Target, a non-canonical purine NTP pyrophosphatase of the RdgB/HAM1 family: MAIYFVTTNIEKYLEMKELVPELQIKNFNLAEVQELNYELIVKDKLKRASKKFPGLDLIVEDTGLHLDCLNGFPGPFIKWFLKKHSFDQIYEIVHQLGNQNAKAKTVIGYLDSLGEKHLFYGELEGKIVPPQGEGFGWDCIFQPEGQDSTFAEIPKEEKNKISHRGIAMRNLKEFLDK

Starting minibinder, 74 residues: QDDDDDDKRRKLIRIFFDILLLLIELLEEGYKYYDDNDDDDDDDEYIEYFIRFVKFTIKIVEIFLKRLIKIEKR

Predicted complex (target, then binder):
């Protein structure tokens, strides 16, 4: 049955649709709560999405980049972080603090036809490196654990096999296929 | 050598204030969320959020202080 991803980020939609072909998009900008807790953010997004698009199976998503050198900041505040810092500046931060370790996290919220909310998680460890390649978001500075390349240098199909978003979506797909 | 340490110290201080200012801005945005919901329980939820955010920020401050102390010992 049709499941609608409420987002303005077409690249996220395309990545997720590869894993769940029945996924459709509602291109709409949901207000975001500024919070450290992904579950609160995602549950609030589902609430706002269900008010705007009542009676539909809905998906919302929140993704963050957690820098060990900053105690996990920006985390879910990554959009605000990128407004203030270039990719070179972000590398300079991790370099000056002497810790390149990072973690990418995604939480997907699914509202089913019964009105039940379900959360699906994915995370991936990596390092912040000087920007390399052409990708979306912060892909060009994130080198996943076990890879010699950034997300922006890895073919999109290969990225989807390992990424935090890929993990979260596969968990959702497994749930849907039950 | 002394010039390199001064440059490193200045960079760290600049980064610290940039991060601190952004954290303050984000705390203000979080307050807007709890204020906009207009629920009697919102004050308690905001206080819990505020405490979590302050603890989170203190850890970041500790990281910068430890790094700056390390430069001074060199």
């Amino acid at each position: 049955m049709a499941i609608y991803f409420v987002t303005t980020n077409i690249e996220k939609y395309l990545e997720m649709k590869e894993l769940v072909p029945e996924l459709q998009i509602k291109n709409f900008n949901l207000a975001e709560v500024q919070e450290l807790n992904y579950e609160l953010i995602v549950k609030d997004k589902l609430k706002r999405a269900s008010k705007k698009f009542p009676g539909l199976d809905l998906i919302v998503e929140d993704t963050g980049l957690h820098l060990d050198c900053l105690n996990g900041f920006p985390g879910p505040f990554i959009k605000w972080f990128l407004k203030k810092h270039s990719f070179d500046q972000i590398y300079e931060i991790v370099h000056q603090l002497g810790n390149q370790n990072a973690k990418a996290k995604t939480v997907i919220g699914y509202l089913d036809s019964l009105g039940e909310k379900h959360l699906f998680y994915g995370e991936l460890e990596g390092k912040i490196v000087p920007p390399q390649g052409e990708g979306f978001g912060w892909d060009c500075i994130f080198q996943p654990e076990g890879q010699d390349s950034t997300f922006a240098e890895i073919p999109k199909e290969e990225k989807n096999k390992i990424s935090h978003r890929g993990i979260a979506m596969r968990n959702l797909k497994e749930f849907l296929d039950k | 050598q002394d010039d390199d340490d001064d440059d490193k110290r200045r960079k760290l201080i600049r980064i610290f204030f940039d991060i601190l200012l952004l954290l303050i801005e984000l705390l203000e945005e979080g307050y807007k969320y709890y204020d906009d919901n207009d629920d009697d329980d919102d004050d308690d939820e905001y206080i819990e959020y505020f405490i979590r955010f302050v603890k989170f920020t203190i850890k970041i401050v500790e990281i910068f202080l430890k790094r700056l102390i390390k430069i001074e010992k060199r």

The binder laid two helices across a hydrophobic patch formed by the target's L70, F73, F77, W80, F81, I93 and L97. Polar target residues, including Q34, E35, D44, N71, K84 and Q96, lined the edges. Nothing was measured in a lab: all structures were computed, and every effect was judged from the predicted interface. Each mutant was compared with the baseline, the best design up to that point.

## Mutant 1: L26V

The binder's L26, in helix 1, packed against target F73, F77 and W80. The L26V variant was predicted to engage the target about as strongly as the baseline. Valine no longer reached F73 but kept F77 and W80, which apparently sufficed. The baseline stayed.

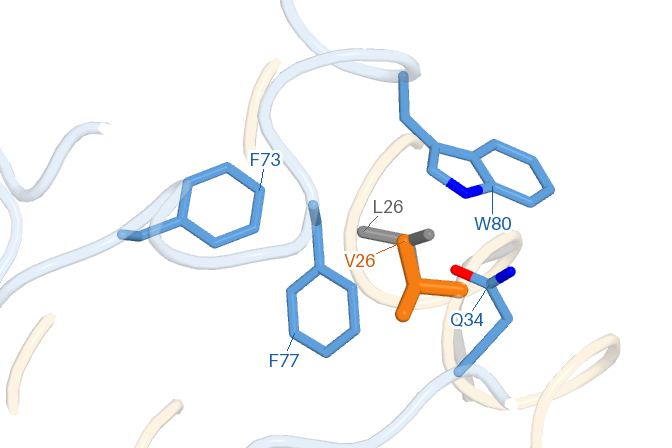
L26V beside target Q34, F73, F77 and W80, with the old side chain in gray, the new one in orange and target residues in blue. Only one of the repeated predictions is pictured each time, with dashes for its possible hydrogen bonds; the text goes by what most predictions agree on, which may be fewer bonds.

## Mutant 2: I15L

Binder I15, also in helix 1, rested on target I93 and Q96. The binder bearing I15L underperformed the baseline in the prediction and was dropped. Leucine added target L97, but over on helix 2, F53 lost target L36 and F56 lost N71. The differently branched side chain may have changed how the whole binder sat.

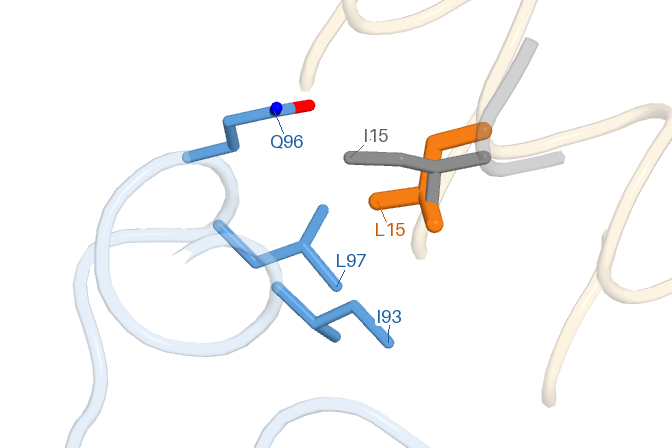
I15L with target I93, Q96 and L97.

## Mutant 3: L23W

L23, in the binder's first helix, touched only target F73. The L23W change increased predicted affinity and became the baseline. Tryptophan also touched only F73, though its broad ring plausibly covered that aromatic better. Elsewhere, binder I19 traded F73 and F81 for L70, Y33 gained a hydrogen bond to target R48, and Y34 lost one to E35, so resettling may have contributed.

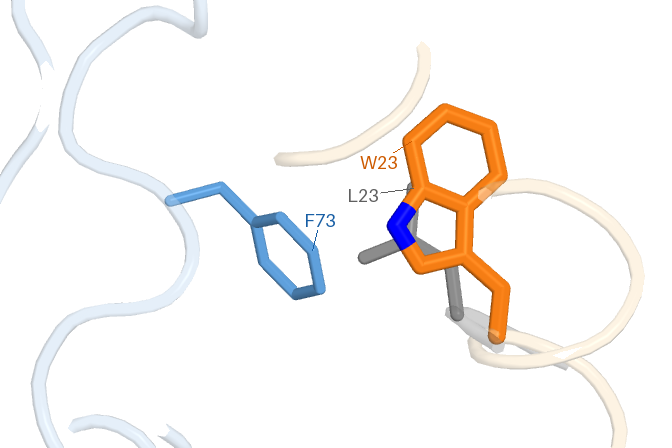
L23W with target F73.

## Mutant 4: L21E, L22V, Y34R

In helix 1, L21 had no steady target contact, L22 packed on target F73, W80 and F81, and Y34 lay against V33. Modelling suggested that together the mutations enhanced recognition of the target, and all were carried forward with W23.

R34 formed a salt bridge with target E35 and a hydrogen bond to the backbone of Q34. V22 kept the aromatic contacts and added K84, which E21 only grazed. Binder D18 also picked up target H85, and E25 paired with K83. A positive charge beside E35 made chemical sense, but no mutation was tested alone, so the credit stayed shared.

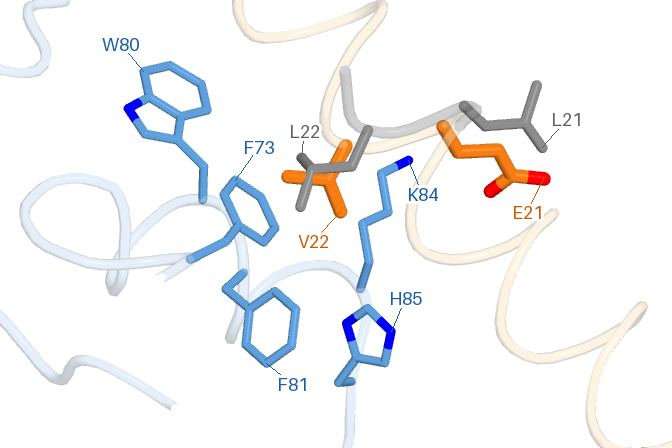
L22V and L21E with target F73, W80, F81, K84 and H85.

## Mutant 5: D18S

Binder D18, in helix 1, leaned on target H85. The D18S variant was expected to bind about as strongly as the baseline and was not kept. Serine stayed against H85 and hydrogen-bonded to it, while binder G30 lost its backbone bond to Q34. The negative charge seemed dispensable here.

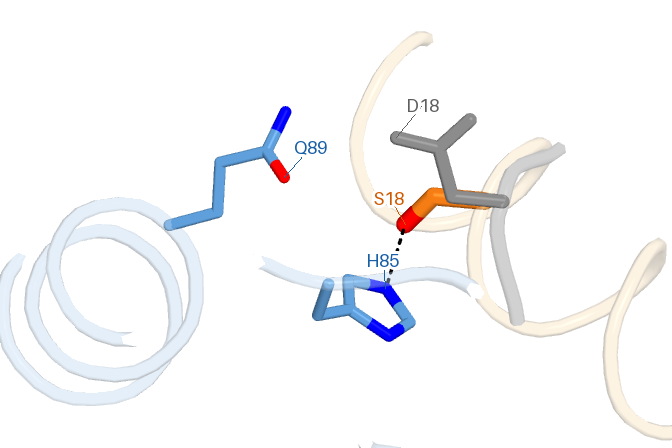
D18S with target H85 and Q89.

## Mutant 6: L12V, R14M, R34E

Along helix 1, L12 brushed target L97, R14 had no stable partner, and R34 held target Q34 and E35. This mutant fell far below the baseline in the prediction and was discarded. The pose shifted: V12 packed on L97, but neither M14 nor E34 made steady contact. Replacing a salt bridge with like charges near E35 was the likeliest cause, though it was not isolated.

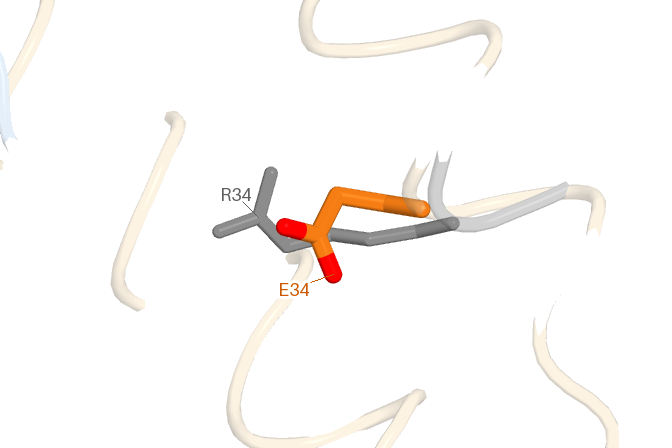
R34E, with the old binder laid onto the new pose and no target residue close enough to draw.

## Mutant 7: K11R, N37D, I60M

In helix 1, K11 packed on target Q96 and N37 hydrogen-bonded to R48, while I60 in helix 2 contacted target L70 and F73. The combined change sharply decreased predicted affinity, so the baseline stood. R11 only skimmed E92 and Q96, D37 lost R48 and barely reached K51, and M60 kept L70 without F73. Any of these loosened contacts could have mattered.

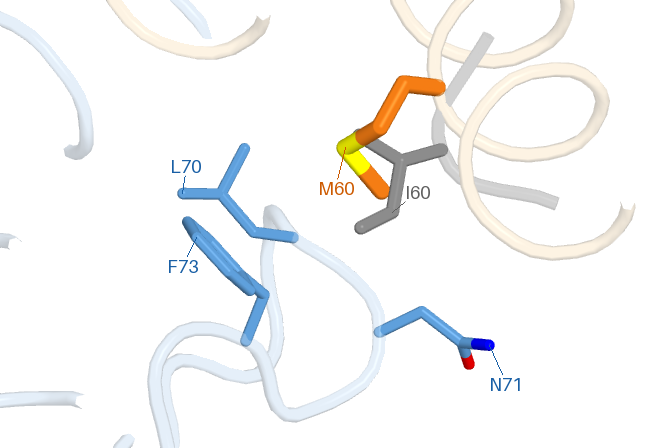
I60M with target L70, N71 and F73.

## Mutant 8: Y49F

Binder Y49, in helix 2, lay against target Q34 and E35. Modelling suggested that Y49F severely hindered recognition, and it was rejected. Phenylalanine kept both neighbours and added F77, while helix 1 lost its links from D18 to H85, E25 to K83 and G30 to the Q34 backbone. The tyrosine hydroxyl had no steady hydrogen bond to the target in this baseline, so local contacts did not explain the drop.

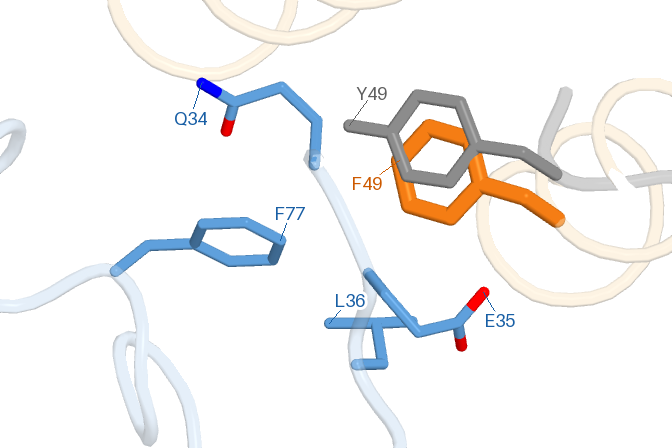
Y49F with target Q34, E35, L36 and F77.

## Mutant 9: E25F

E25, on the binder's first helix, packed on target W80 and formed a salt bridge with K83. The E25F variant was computed to engage the target about as well as the baseline, which remained in place. Phenylalanine kept W80 but gave up the charge pair, and binder V22 lost F73 and W80. Either the salt bridge was worth little or ring packing made up for it.

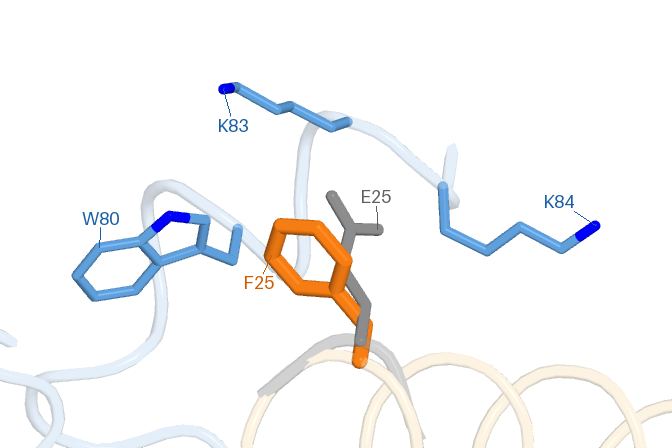
E25F with target W80, K83 and K84.

## Mutant 10: L26I

Binder L26 still sat against target F73, F77 and W80. The binder bearing L26I performed far worse than the baseline in the model and was set aside. Isoleucine touched the same aromatics, and binder W23 gained L36 and F77, but V22 lost F73 while D18 and E25 lost H85 and K83. Branching near the backbone was not enough of an explanation, since valine had been tolerated, albeit in the starting design. Isoleucine's particular shape may have displaced its neighbours.

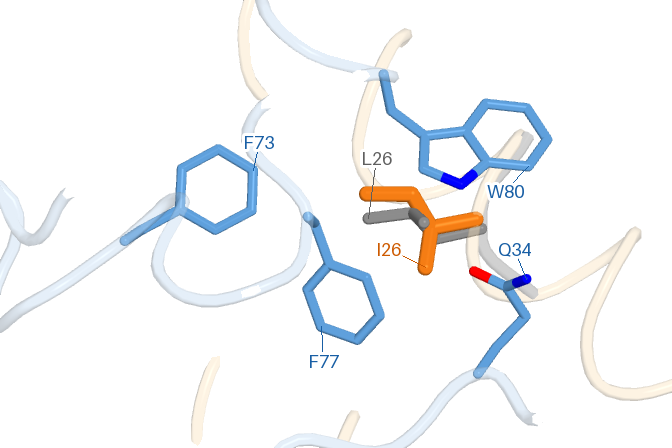
L26I with target Q34, F73, F77 and W80.

## Mutant 11: G30F, N37G, F64P

In helix 1, the backbone of G30 hydrogen-bonded to target Q34, and N37 bonded to R48. In helix 2, F64 covered target L70 and L97. Together the mutations greatly lowered predicted affinity, and none was kept. F30 hardly touched Q34, and G37 and P64 had no steady contacts. Proline and glycine both tend to destabilize helices, which may have compounded the lost interactions.

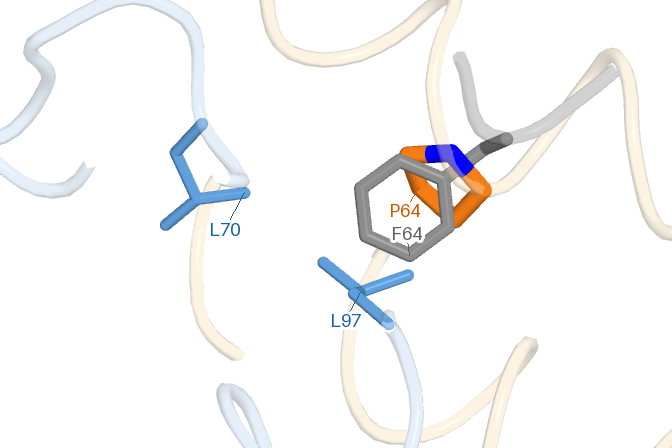
F64P with target L70 and L97.

## Mutant 12: K59R

Binder K59, in helix 2, rested against target N71. The model suggested that K59R strongly impaired recognition, leaving the baseline unchanged. Arginine kept the charge and the N71 contact, and binder I63 gained L97, yet D18 lost H85 and E25 lost W80 and K83. Nothing at the mutated position accounted for so large an effect.

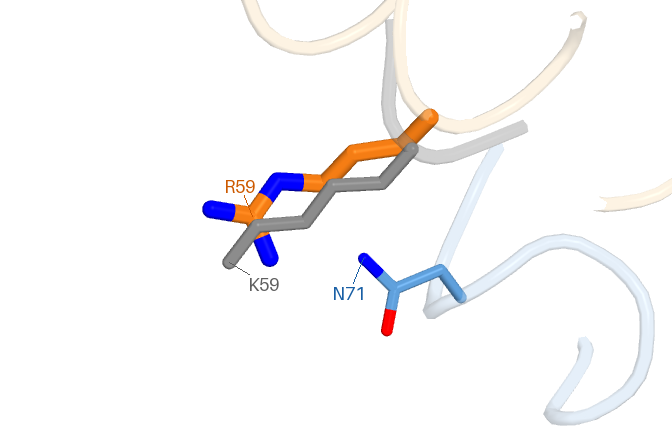
K59R with target N71.

## Mutant 13: E25Y

This mutation again replaced binder E25, the partner of target W80 and K83. The E25Y variant was predicted to bind about as strongly as the baseline and was not adopted. Like phenylalanine, tyrosine kept W80 without the salt bridge. Binder V22 lost W80, and D18 lost H85. Since the H85 and K83 contacts vanished here at no apparent cost, their loss alone probably did not explain the earlier large drops.

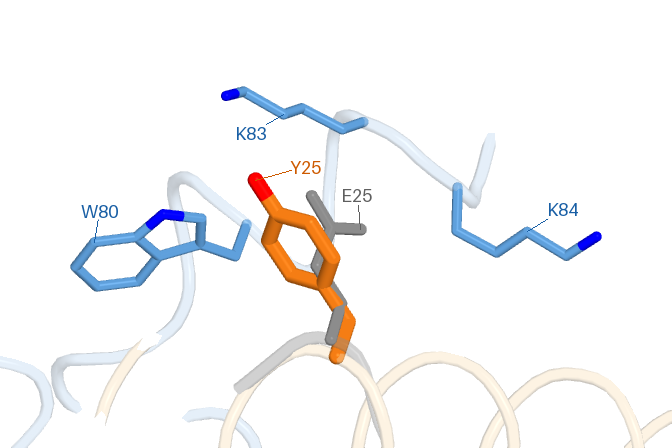
E25Y with target W80, K83 and K84.

## Mutant 14: E21Y, K59S, F64H

Binder E21 in helix 1 grazed target K84, while in helix 2, K59 touched N71 and F64 packed on L70 and L97. This mutant underperformed the baseline in the prediction and was dropped. Y21 found no steady partner, S59 hydrogen-bonded to N71, and H64 lost L70 and scarcely reached L97. Binder R67 moved its hydrogen bond from the backbone of Q96 to that of C69. A polar histidine probably suited the leucine patch poorly, though the other mutations could have contributed.

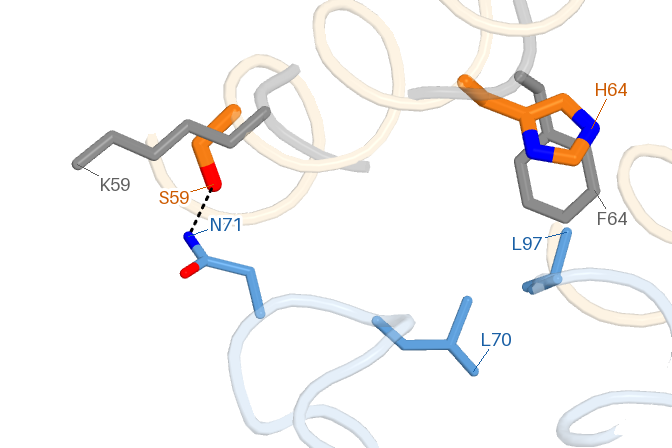
F64H and K59S with target L70, N71 and L97.

## Mutant 15: Y49F, R52A, F56E

In helix 2, Y49 contacted target Q34 and E35, R52 formed a salt bridge with E35, and F56 packed on L36, N71 and F73. The combination left predicted affinity about the same and was not carried forward. F49 again added F77, A52 barely met L36, and E56 only brushed L36 and N71. Binder F53 gained F73, and the backbone of L26 bonded to Q34, perhaps in compensation. Y49F alone had been very costly, so its effect seemed to depend on its neighbours, in a way the contacts left unclear.

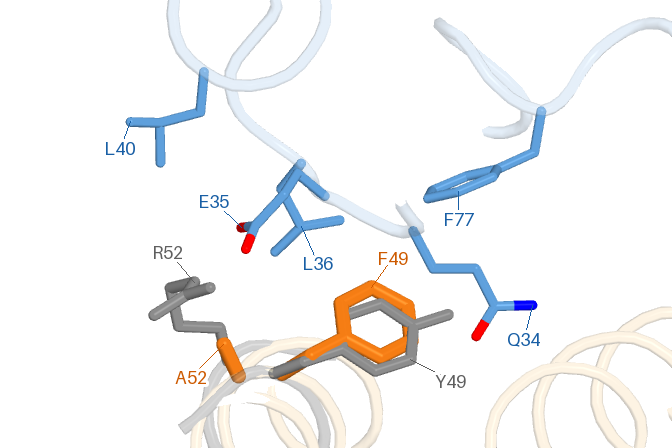
Y49F and R52A with target Q34, E35, L36, L40 and F77.

## The final design

The best design was mutant 4, carrying L21E, L22V, L23W and Y34R. It ranked above the start, with a confidently predicted interface.

Final sequence: QDDDDDDKRRKLIRIFFDILEVWIELLEEGYKYRDDNDDDDDDDEYIEYFIRFVKFTIKIVEIFLKRLIKIEKR

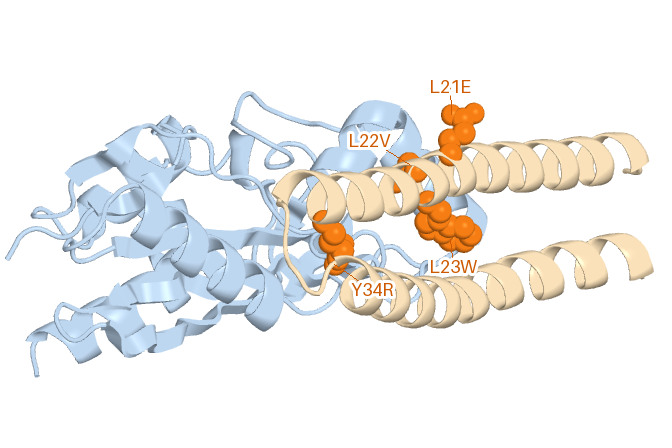
The final complex, with the target in pale blue, the binder in pale orange and side chains that differ from the start as orange spheres.

## What this target wanted

The predictions favored a hydrophobic core with specific shapes: binder V22, W23 and L26 against the target's aromatic cluster around F73 and W80, I15 on I93, and I19, I60 and F64 around L70. Tryptophan at 23 was the only mutation that helped on its own.

At the polar edge, they favored R34 facing target E35 and the Q34 backbone, with Y33 and N37 hydrogen-bonding to R48, though these were never tested singly. Position 18 accepted serine, and position 25 accepted aromatics that kept contact with W80.

The predictions argued against I15L, L26I, K59R and Y49F on its own, however conservative those looked. On the weaker evidence of combined mutations, they also disfavored an acid at 34, glycine at 37, and proline or histidine at 64.